The target was a cyanobacterial protein containing a DUF1330 domain, and the binder was a nanobody. The site lay where a helix of the target met neighboring strands and loops.

Target sequence: MTQPAFLFVRARVLDPKQFALYVRGVGPLTAKYGGHYRVLGGTQTVLEGDWTEDWRIVISEWPSREAALTFWNSSEYVELKKLREGAAEATVLLLDGQASIELDRA

Starting nanobody: QVQLVESGGGLVQAGGSLRLSCVVSGSSYYILNGGWYRQAPGKQRELVAAITDEGSTNYVDSVKGRFTISKDNAKKTVYLQMNSLKPEDTADYFCNLEILNFGLLDVWGQGTQVTVSS

Co-folded model of the target and the binder:
Amino acid sequence: MTQPAFLFVRARVLDPKQFALYVRGVGPLTAKYGGHYRVLGGTQTVLEGDWTEDWRIVISEWPSREAALTFWNSSEYVELKKLREGAAEATVLLLDGQASIELDRA
Amino acid sequence: QVQLVESGGGLVQAGGSLRLSCVVSGSSYYILNGGWYRQAPGKQRELVAAITDEGSTNYVDSVKGRFTISKDNAKKTVYLQMNSLKPEDTADYFCNLEILNFGLLDVWGQGTQVTVSS
């Protein structure tokens, strides 16, 4: 019915103790709104090109773009997001996806 | 994913010293809370020493004054300095850490054996 969507985050932590307060809340809240983490700031291997090691990637998968935006605009997330102000730098993209991608031209 | 690598165990005579290290694999993790546990044959695993993200420490009574836990986030390592070792300190020692990246992980090491001979 609907296409999946992804929140793609590039971030670095400036104040780990303060950021931990945000992290303790965002996991349960993501789950409540139907999101699932697929990449959570883990090990990165550069296969080609330059990459600044300070930055980490977080990717969550959502059942729809509407679900992701409902989470993002929720009063719960808006309040929680305040906990990471000054504690991390982040760029967040909402990406549309497909449940399955087949590279045929038919 | 993330692994904890313990080292520093081995055989030592009573009265000797050992320093255990617990190193977090990976580049972006931050250690919040840490602890060392031990398990002797036929006994339950017991907490030996703990350190909080604020740096507060606590110890089981039997090691107070002899063991010191410390944390170095620059090296992603938690240490246990064990002085004045006694035969009753003989056990497998396990590191348990709460670590942060963009989630919170509770991770255990595989253990390192400490044997204190009389």

Residues are numbered sequentially along each chain, without an antibody scheme. All structures and binding outcomes described here were computed, and none was measured. Each step mutated the parent sequence, meaning the best nanobody up to that point, and was compared with it.

The first step combined p.Ser28Val in CDR1 with p.Phe102Ile in CDR3. Ser28 had rested against the target's Arg56, while Phe102 had occupied a largely nonpolar patch formed by target residues Ala11, Val13, Phe19, Leu40, Gly41, Arg56 and Val58. The variant was predicted to be a severely compromised binder, with no reliable placement on the target. Both new side chains branch near the backbone and may have fitted poorly, but their effects could not be separated.

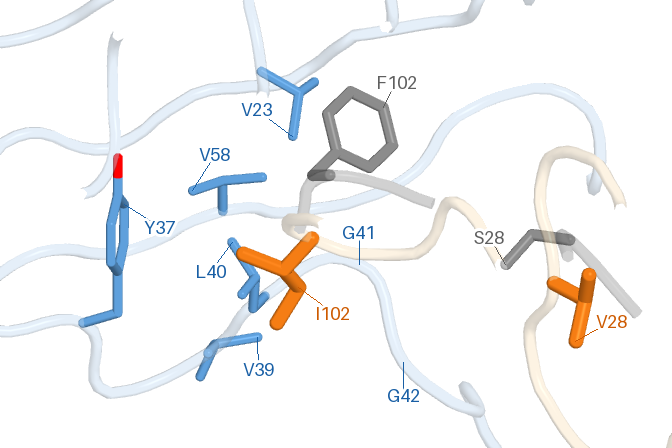
Mutations p.Phe102Ile and p.Ser28Val laid onto the parent's pose near target Leu40, Gly41 and Val58, with old side chains gray, new ones orange and target residues blue. Only one of the repeated predictions is pictured each time, with dashes for its possible hydrogen bonds; the description keeps to bonds found in a majority of the models.

Next, p.Glu54Asp shortened a CDR2 residue that had no steady target contact. According to the prediction, the binder became no better or worse at holding the target. Aspartate made no lasting contact either, and the parent was kept.

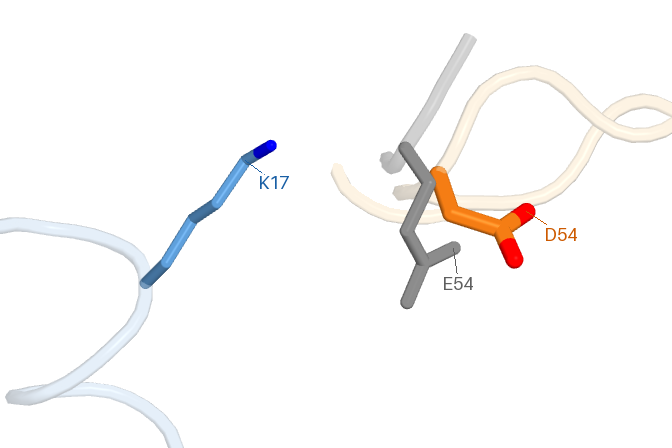
Mutation p.Glu54Asp beside target Lys17.

Mutation p.Phe102Met replaced the ring on the nonpolar patch with a flexible chain. The modelled binder held the target more firmly and became the parent sequence. Met102 kept the contacts with target Phe19, Leu40, Gly41, Arg56 and Val58 but lost Ala11 and Val13. Fit therefore seemed to matter more than reach, perhaps because methionine can bend to follow a surface.

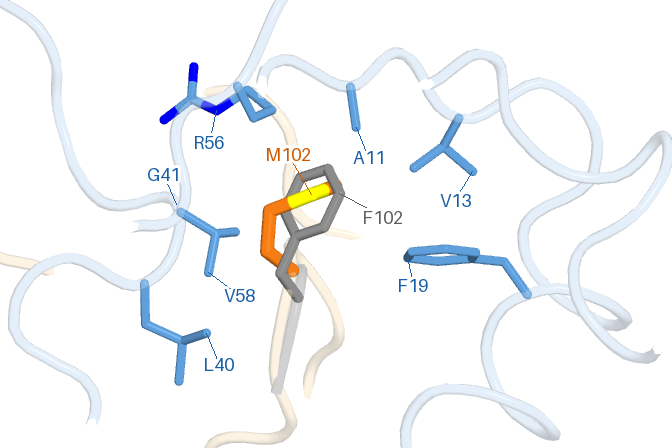
Mutation p.Phe102Met among target Ala11, Val13, Phe19, Leu40, Arg56 and Val58.

The following step paired p.Tyr30Ser with p.Leu104Ser. Tyr30 in CDR1 had lain against the target's Pro16 and Lys17, and Leu104 in CDR3 against its Val23 and Arg24. Together they produced much looser predicted binding and no dependable pose. Small polar serines probably left both stretches of the helix uncovered.

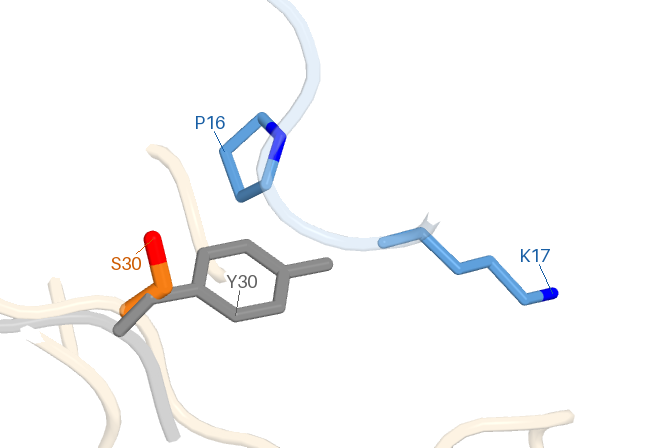
Mutation p.Tyr30Ser beside target Pro16 and Lys17.

Mutations p.Tyr29Arg, p.Glu98Asp and p.Leu104Met were then made together. Tyr29 had grazed the target loop from Gly41 to Thr43, Glu98 had formed a salt bridge with target Arg24, and Leu104 had touched that arginine and Val23. The variant behaved in the model as a much poorer binder and could not be placed with certainty. The shorter acid may have fallen short of Arg24, although either accompanying mutation could have been responsible.

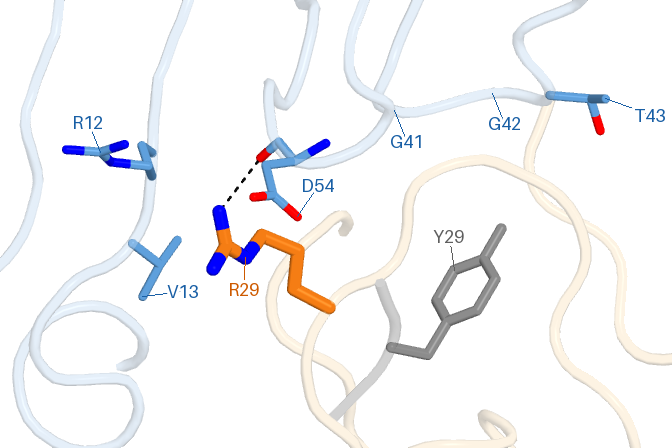
Mutation p.Tyr29Arg near target Gly41, Gly42 and Thr43.

Another step joined p.Leu32Thr, p.Asp53Tyr and p.Leu100Tyr. Leu32 had touched the target's Ala20 and Asp53 its Lys17, while Leu100 had covered the helix at Pro16, Phe19, Ala20 and Val23. The prediction made the binder far worse at holding the target, and its position was unresolved. Crowding by Tyr100 was one possible cause, as was the loss of an acid beside the lysine.

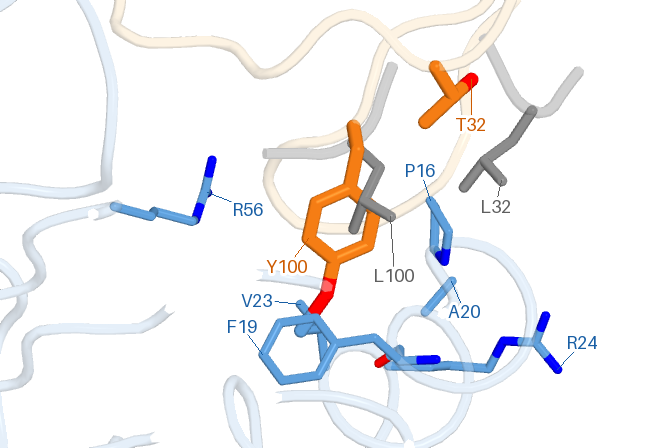
Mutations p.Leu100Tyr and p.Leu32Thr near target Pro16, Phe19, Ala20 and Val23.

The same two helix-facing leucines were changed by p.Leu32Ala and p.Leu100Pro. With these, the binder was expected to hold the target far less firmly, and no clear pose emerged. Alanine offered less nonpolar surface, and proline may have distorted CDR3.

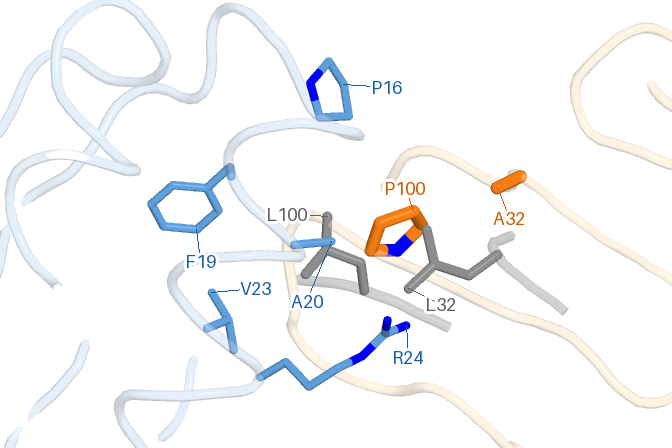
Mutations p.Leu100Pro and p.Leu32Ala near target Phe19, Ala20 and Val23.

Mutation p.Gly103Leu added a side chain where CDR3 had only brushed the target's Val23 and Leu40. It produced looser predicted binding. Leu103 did settle against Leu40, so the contacts alone did not explain the decline.

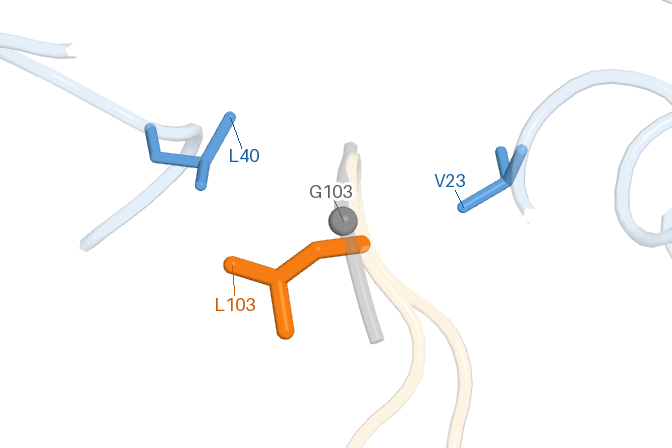
Mutation p.Gly103Leu beside target Val23 and Leu40.

On its own, p.Leu100Val trimmed the residue spanning target Pro16, Phe19, Ala20 and Val23. The computed variant behaved as a binder equivalent to the parent and was not retained. Valine kept only Ala20 and Val23. Elsewhere, the binder's Met102 gained target Ala11, while its Asn101 lost a hydrogen bond to the backbone of target Leu40. The gains and losses may have balanced.

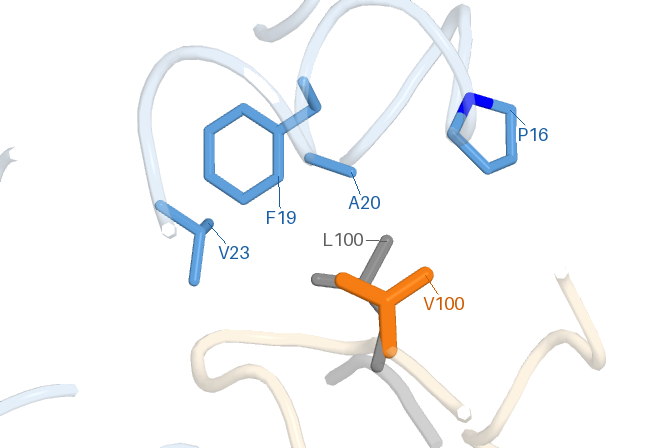
Mutation p.Leu100Val against target Pro16, Phe19, Ala20 and Val23.

In the next step, p.Leu100Val was accompanied by p.Ser28Asp and p.Thr52Asp. Ser28 had been hydrogen-bonded to the target's Arg56, and Thr52 in CDR2 had lacked a steady partner. According to the prediction, the binder became better at holding the target, and it took over as the parent sequence. Asp28 formed a salt bridge with Arg56, and the binder's Glu54 gained one with target Lys17, though Asp52 made no lasting contact. The changes seen with valine alone recurred, and Leu104 lost target Val23. Since valine alone had been neutral, the added negative charge plausibly suited this basic site, but neither aspartate was tested separately.

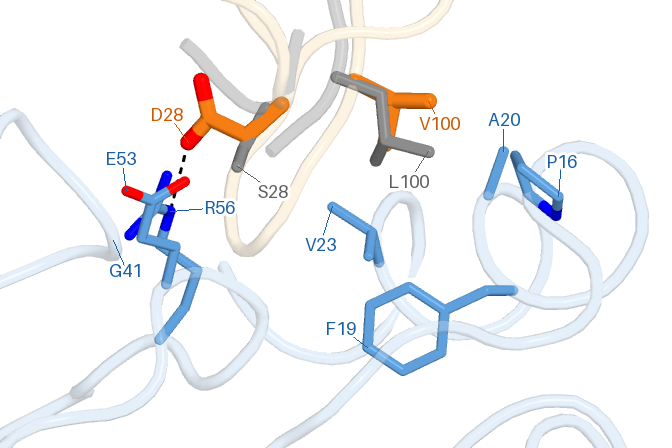
Mutations p.Leu100Val and p.Ser28Asp with target Ala20, Val23 and Arg56.

Mutations p.Val100Trp and p.Asn101Trp enlarged adjacent CDR3 residues. Val100 had sat on target Ala20 and Val23, and Asn101 had lightly touched Val13, Phe19, Val23, Gly41 and Arg56. The modelled binder held the target far less firmly and found no settled position. The two large rings probably exceeded the available space.

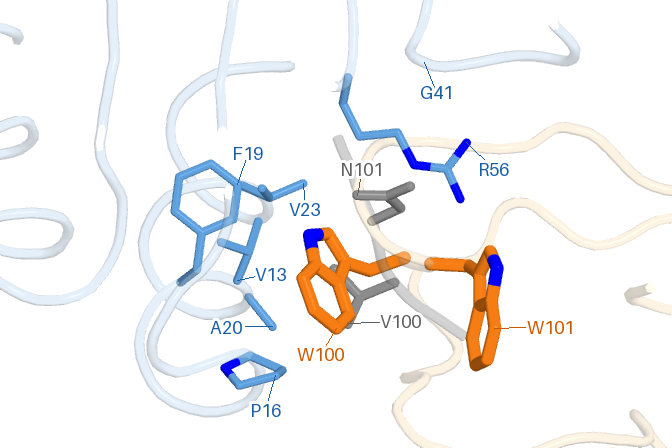
Mutations p.Val100Trp and p.Asn101Trp near target Phe19, Ala20, Val23 and Gly41.

Mutation p.Met102Gln altered the residue lying on target Ala11, Phe19, Leu40, Gly41, Arg56 and Val58. It produced much looser predicted binding, without a trustworthy pose. Glutamine resembles methionine in length and flexibility, so the likely cost was burying a polar amide against nonpolar groups.

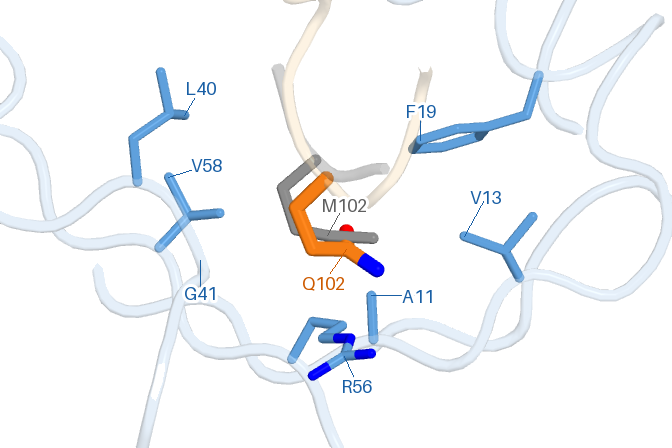
Mutation p.Met102Gln among target Ala11, Phe19, Leu40 and Val58.

The glycine skimming target Val23 and Leu40 was next changed by p.Gly103Pro. This variant was predicted to be a greatly weakened binder, and its placement was uncertain. Proline restricts the backbone and may have prevented the turn that presented Met102.

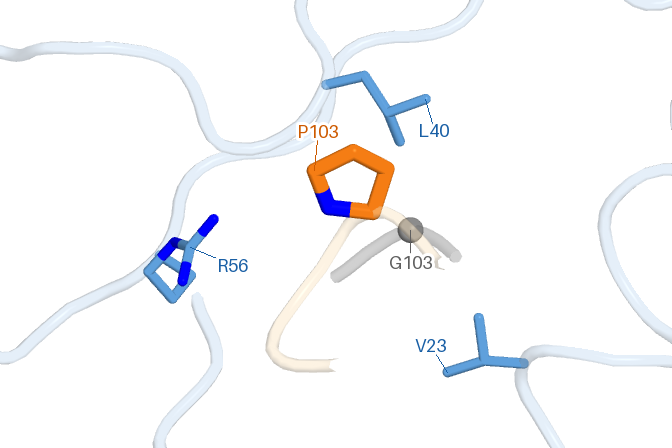
Mutation p.Gly103Pro near target Val23, Leu40 and Arg56.

Mutations p.Met102Phe and p.Gly103Phe changed both the methionine on the nonpolar patch and that lightly engaged glycine. The prediction made the binder worse at holding the target. Phe102 added target Val13 to its contacts, and Phe103 met Leu40. The result agreed with the earlier preference for methionine, though either ring could have contributed.

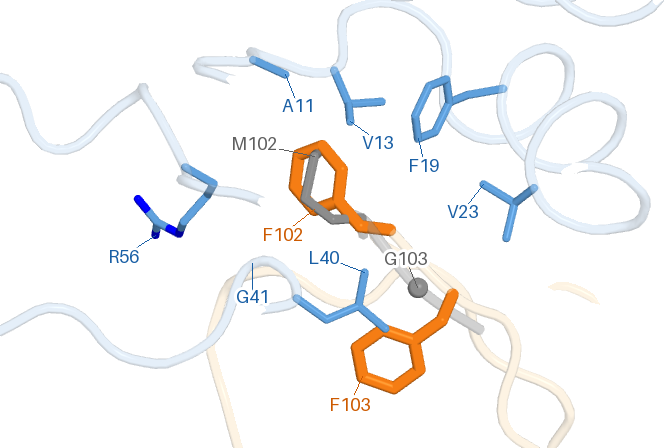
Mutations p.Met102Phe and p.Gly103Phe near target Val13, Phe19, Val23 and Leu40.

A further step combined p.Asp28Asn, p.Val100Leu and p.Met102Phe, at residues that had respectively paired with target Arg56, touched Ala20 and Val23, and filled the patch. The binder was expected to hold the target far less firmly. Asn28 stayed against Arg56 without a salt bridge, Leu100 reached Pro16, and Phe102 gained Val13 but lost Gly41. The binder's Asn101 and Leu104 also recovered their contacts with target Leu40 and Val23, respectively. These additions apparently could not offset losing the charge and the methionine.

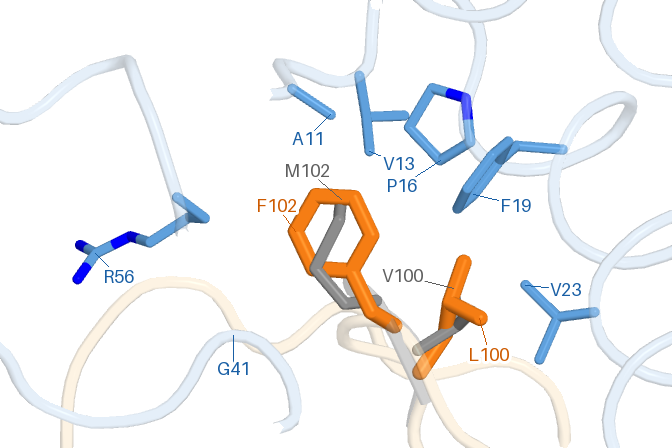
Mutations p.Met102Phe and p.Val100Leu near target Val13, Pro16, Phe19 and Val23.

Mutations p.Leu32Asn and p.Glu98Arg replaced the partners of the target's Ala20 and Arg24. They produced far looser computed binding. Asn32 only grazed those residues, and Arg98 had no steady contact, although the binder's Asp53 took up a salt bridge with Arg24. Reversing the charge beside an arginine and weakening a nonpolar contact were both plausible costs.

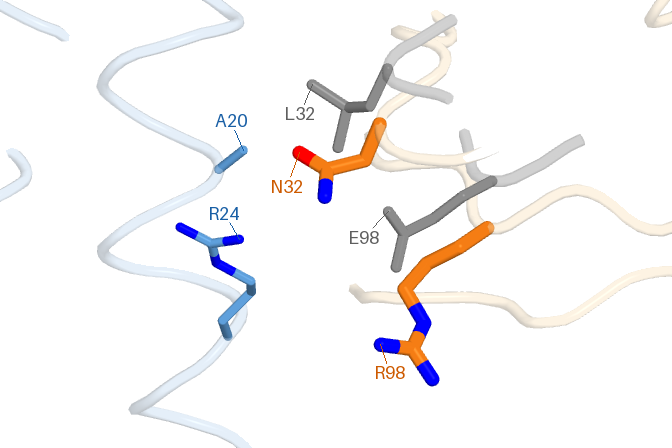
Mutations p.Leu32Asn and p.Glu98Arg beside target Ala20 and Arg24.

Then came p.Glu54Gln, p.Val100Arg and p.Gly103Val. Glu54 had paired with target Lys17, Val100 had covered Ala20 and Val23, and Gly103 had brushed Val23 and Leu40. The variant behaved in the model as a badly impaired binder with no reliable pose. Losing an ion pair while placing a charge on the nonpolar helix face may have contributed, but no mutation could be singled out.

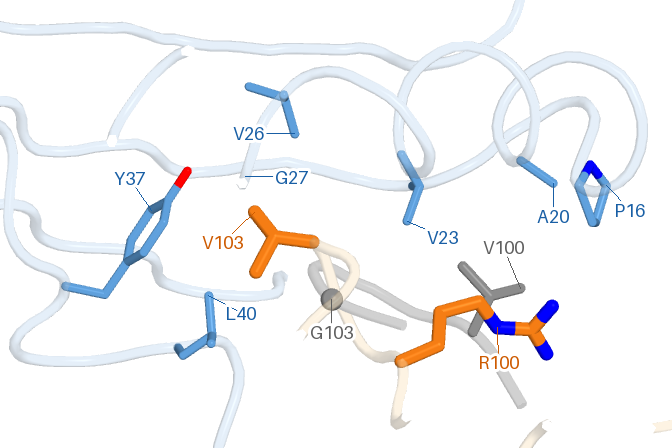
Mutations p.Gly103Val and p.Val100Arg near target Ala20, Val23 and Leu40.

Mutations p.Gly103Arg and p.Leu104Ile changed the same glycine and its neighbor, which by then touched only target Arg24. According to the prediction, the binder became better at holding the target, and it became the parent sequence. Arg103 lay against Leu40, Ile104 spanned Ala20, Val23 and Arg24, and the binder's Leu32 gained target Lys17. Leucine and phenylalanine at 103 had also reached Leu40 in poorer variants, so broader helix coverage was an attractive explanation, though neither mutation was isolated.

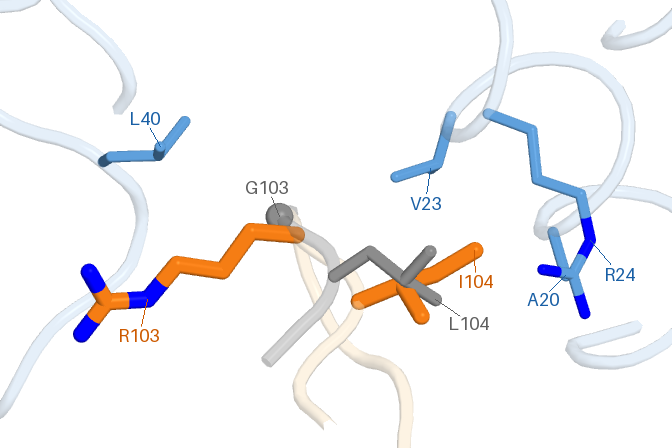
Mutations p.Leu104Ile and p.Gly103Arg with target Ala20, Val23, Arg24 and Leu40.

Mutations p.Asp28Asn, p.Met102Phe and p.Arg103Asn followed. In this parent, Asp28 had only grazed target Arg56, Met102 had filled the patch, and Arg103 had touched Leu40. The modelled binder held the target less firmly. Asn28 rested against Arg56, Phe102 added Val13, and Asn103 kept Leu40. The contacts did not account for the loss, but phenylalanine at 102 again appeared in a poorer variant.

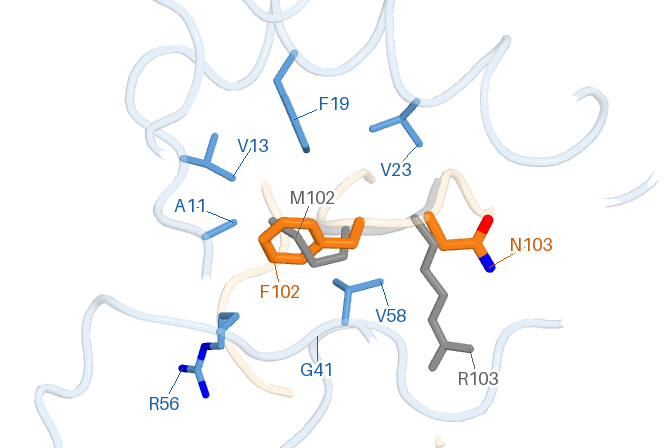
Mutations p.Met102Phe and p.Arg103Asn near target Val13, Phe19, Val23 and Arg56.

The best design overall thus carried p.Ser28Asp, p.Thr52Asp, p.Leu100Val, p.Phe102Met, p.Gly103Arg and p.Leu104Ile. It was predicted to bind far better than the starting nanobody, with a confidently modelled interface.

Final nanobody: QVQLVESGGGLVQAGGSLRLSCVVSGSDYYILNGGWYRQAPGKQRELVAAIDDEGSTNYVDSVKGRFTISKDNAKKTVYLQMNSLKPEDTADYFCNLEIVNMRILDVWGQGTQVTVSS

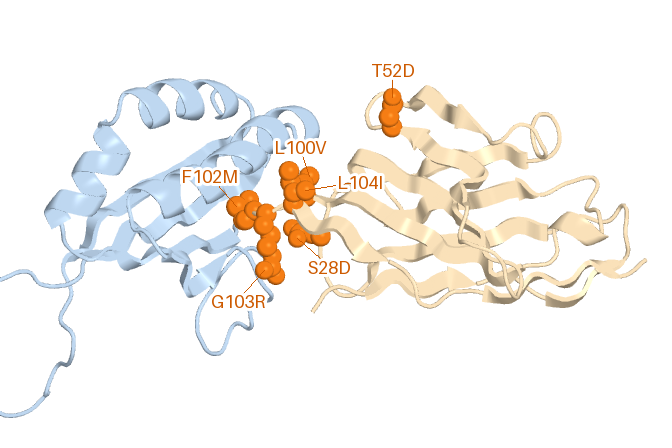
The final complex, with the target pale blue, the binder pale orange and side chains that differ from the start as orange spheres.

The predictions favored a nonpolar center bordered by acidic residues. The clearest preference was for flexible, nonpolar methionine at binder position 102, on the target patch around Phe19, Leu40 and Val58. The target helix at Ala20 and Val23 suited aliphatic side chains of moderate size, supplied by Leu32, Val100 and Ile104, with Tyr30 covering Pro16 and Lys17. The binder's Asn101 hydrogen-bonded to the backbone of target Gly41, and its Arg103, favored together with Ile104, lay on Leu40. At the edges, Glu98 paired with target Arg24, while Asp53 and Glu54 attended Lys17. Asp28 near Arg56 was also carried forward, although its salt bridge did not persist.

The predictions disfavored glutamine at 102 and leucine or proline at 103. On the less direct evidence of combined mutations, they also argued against bulky rings at 100 and 101, arginine or proline at 100, small or polar replacements at 30, 32 and 104, and shortening Glu98 or reversing its charge. Additional contacts alone were a poor guide to predicted binding.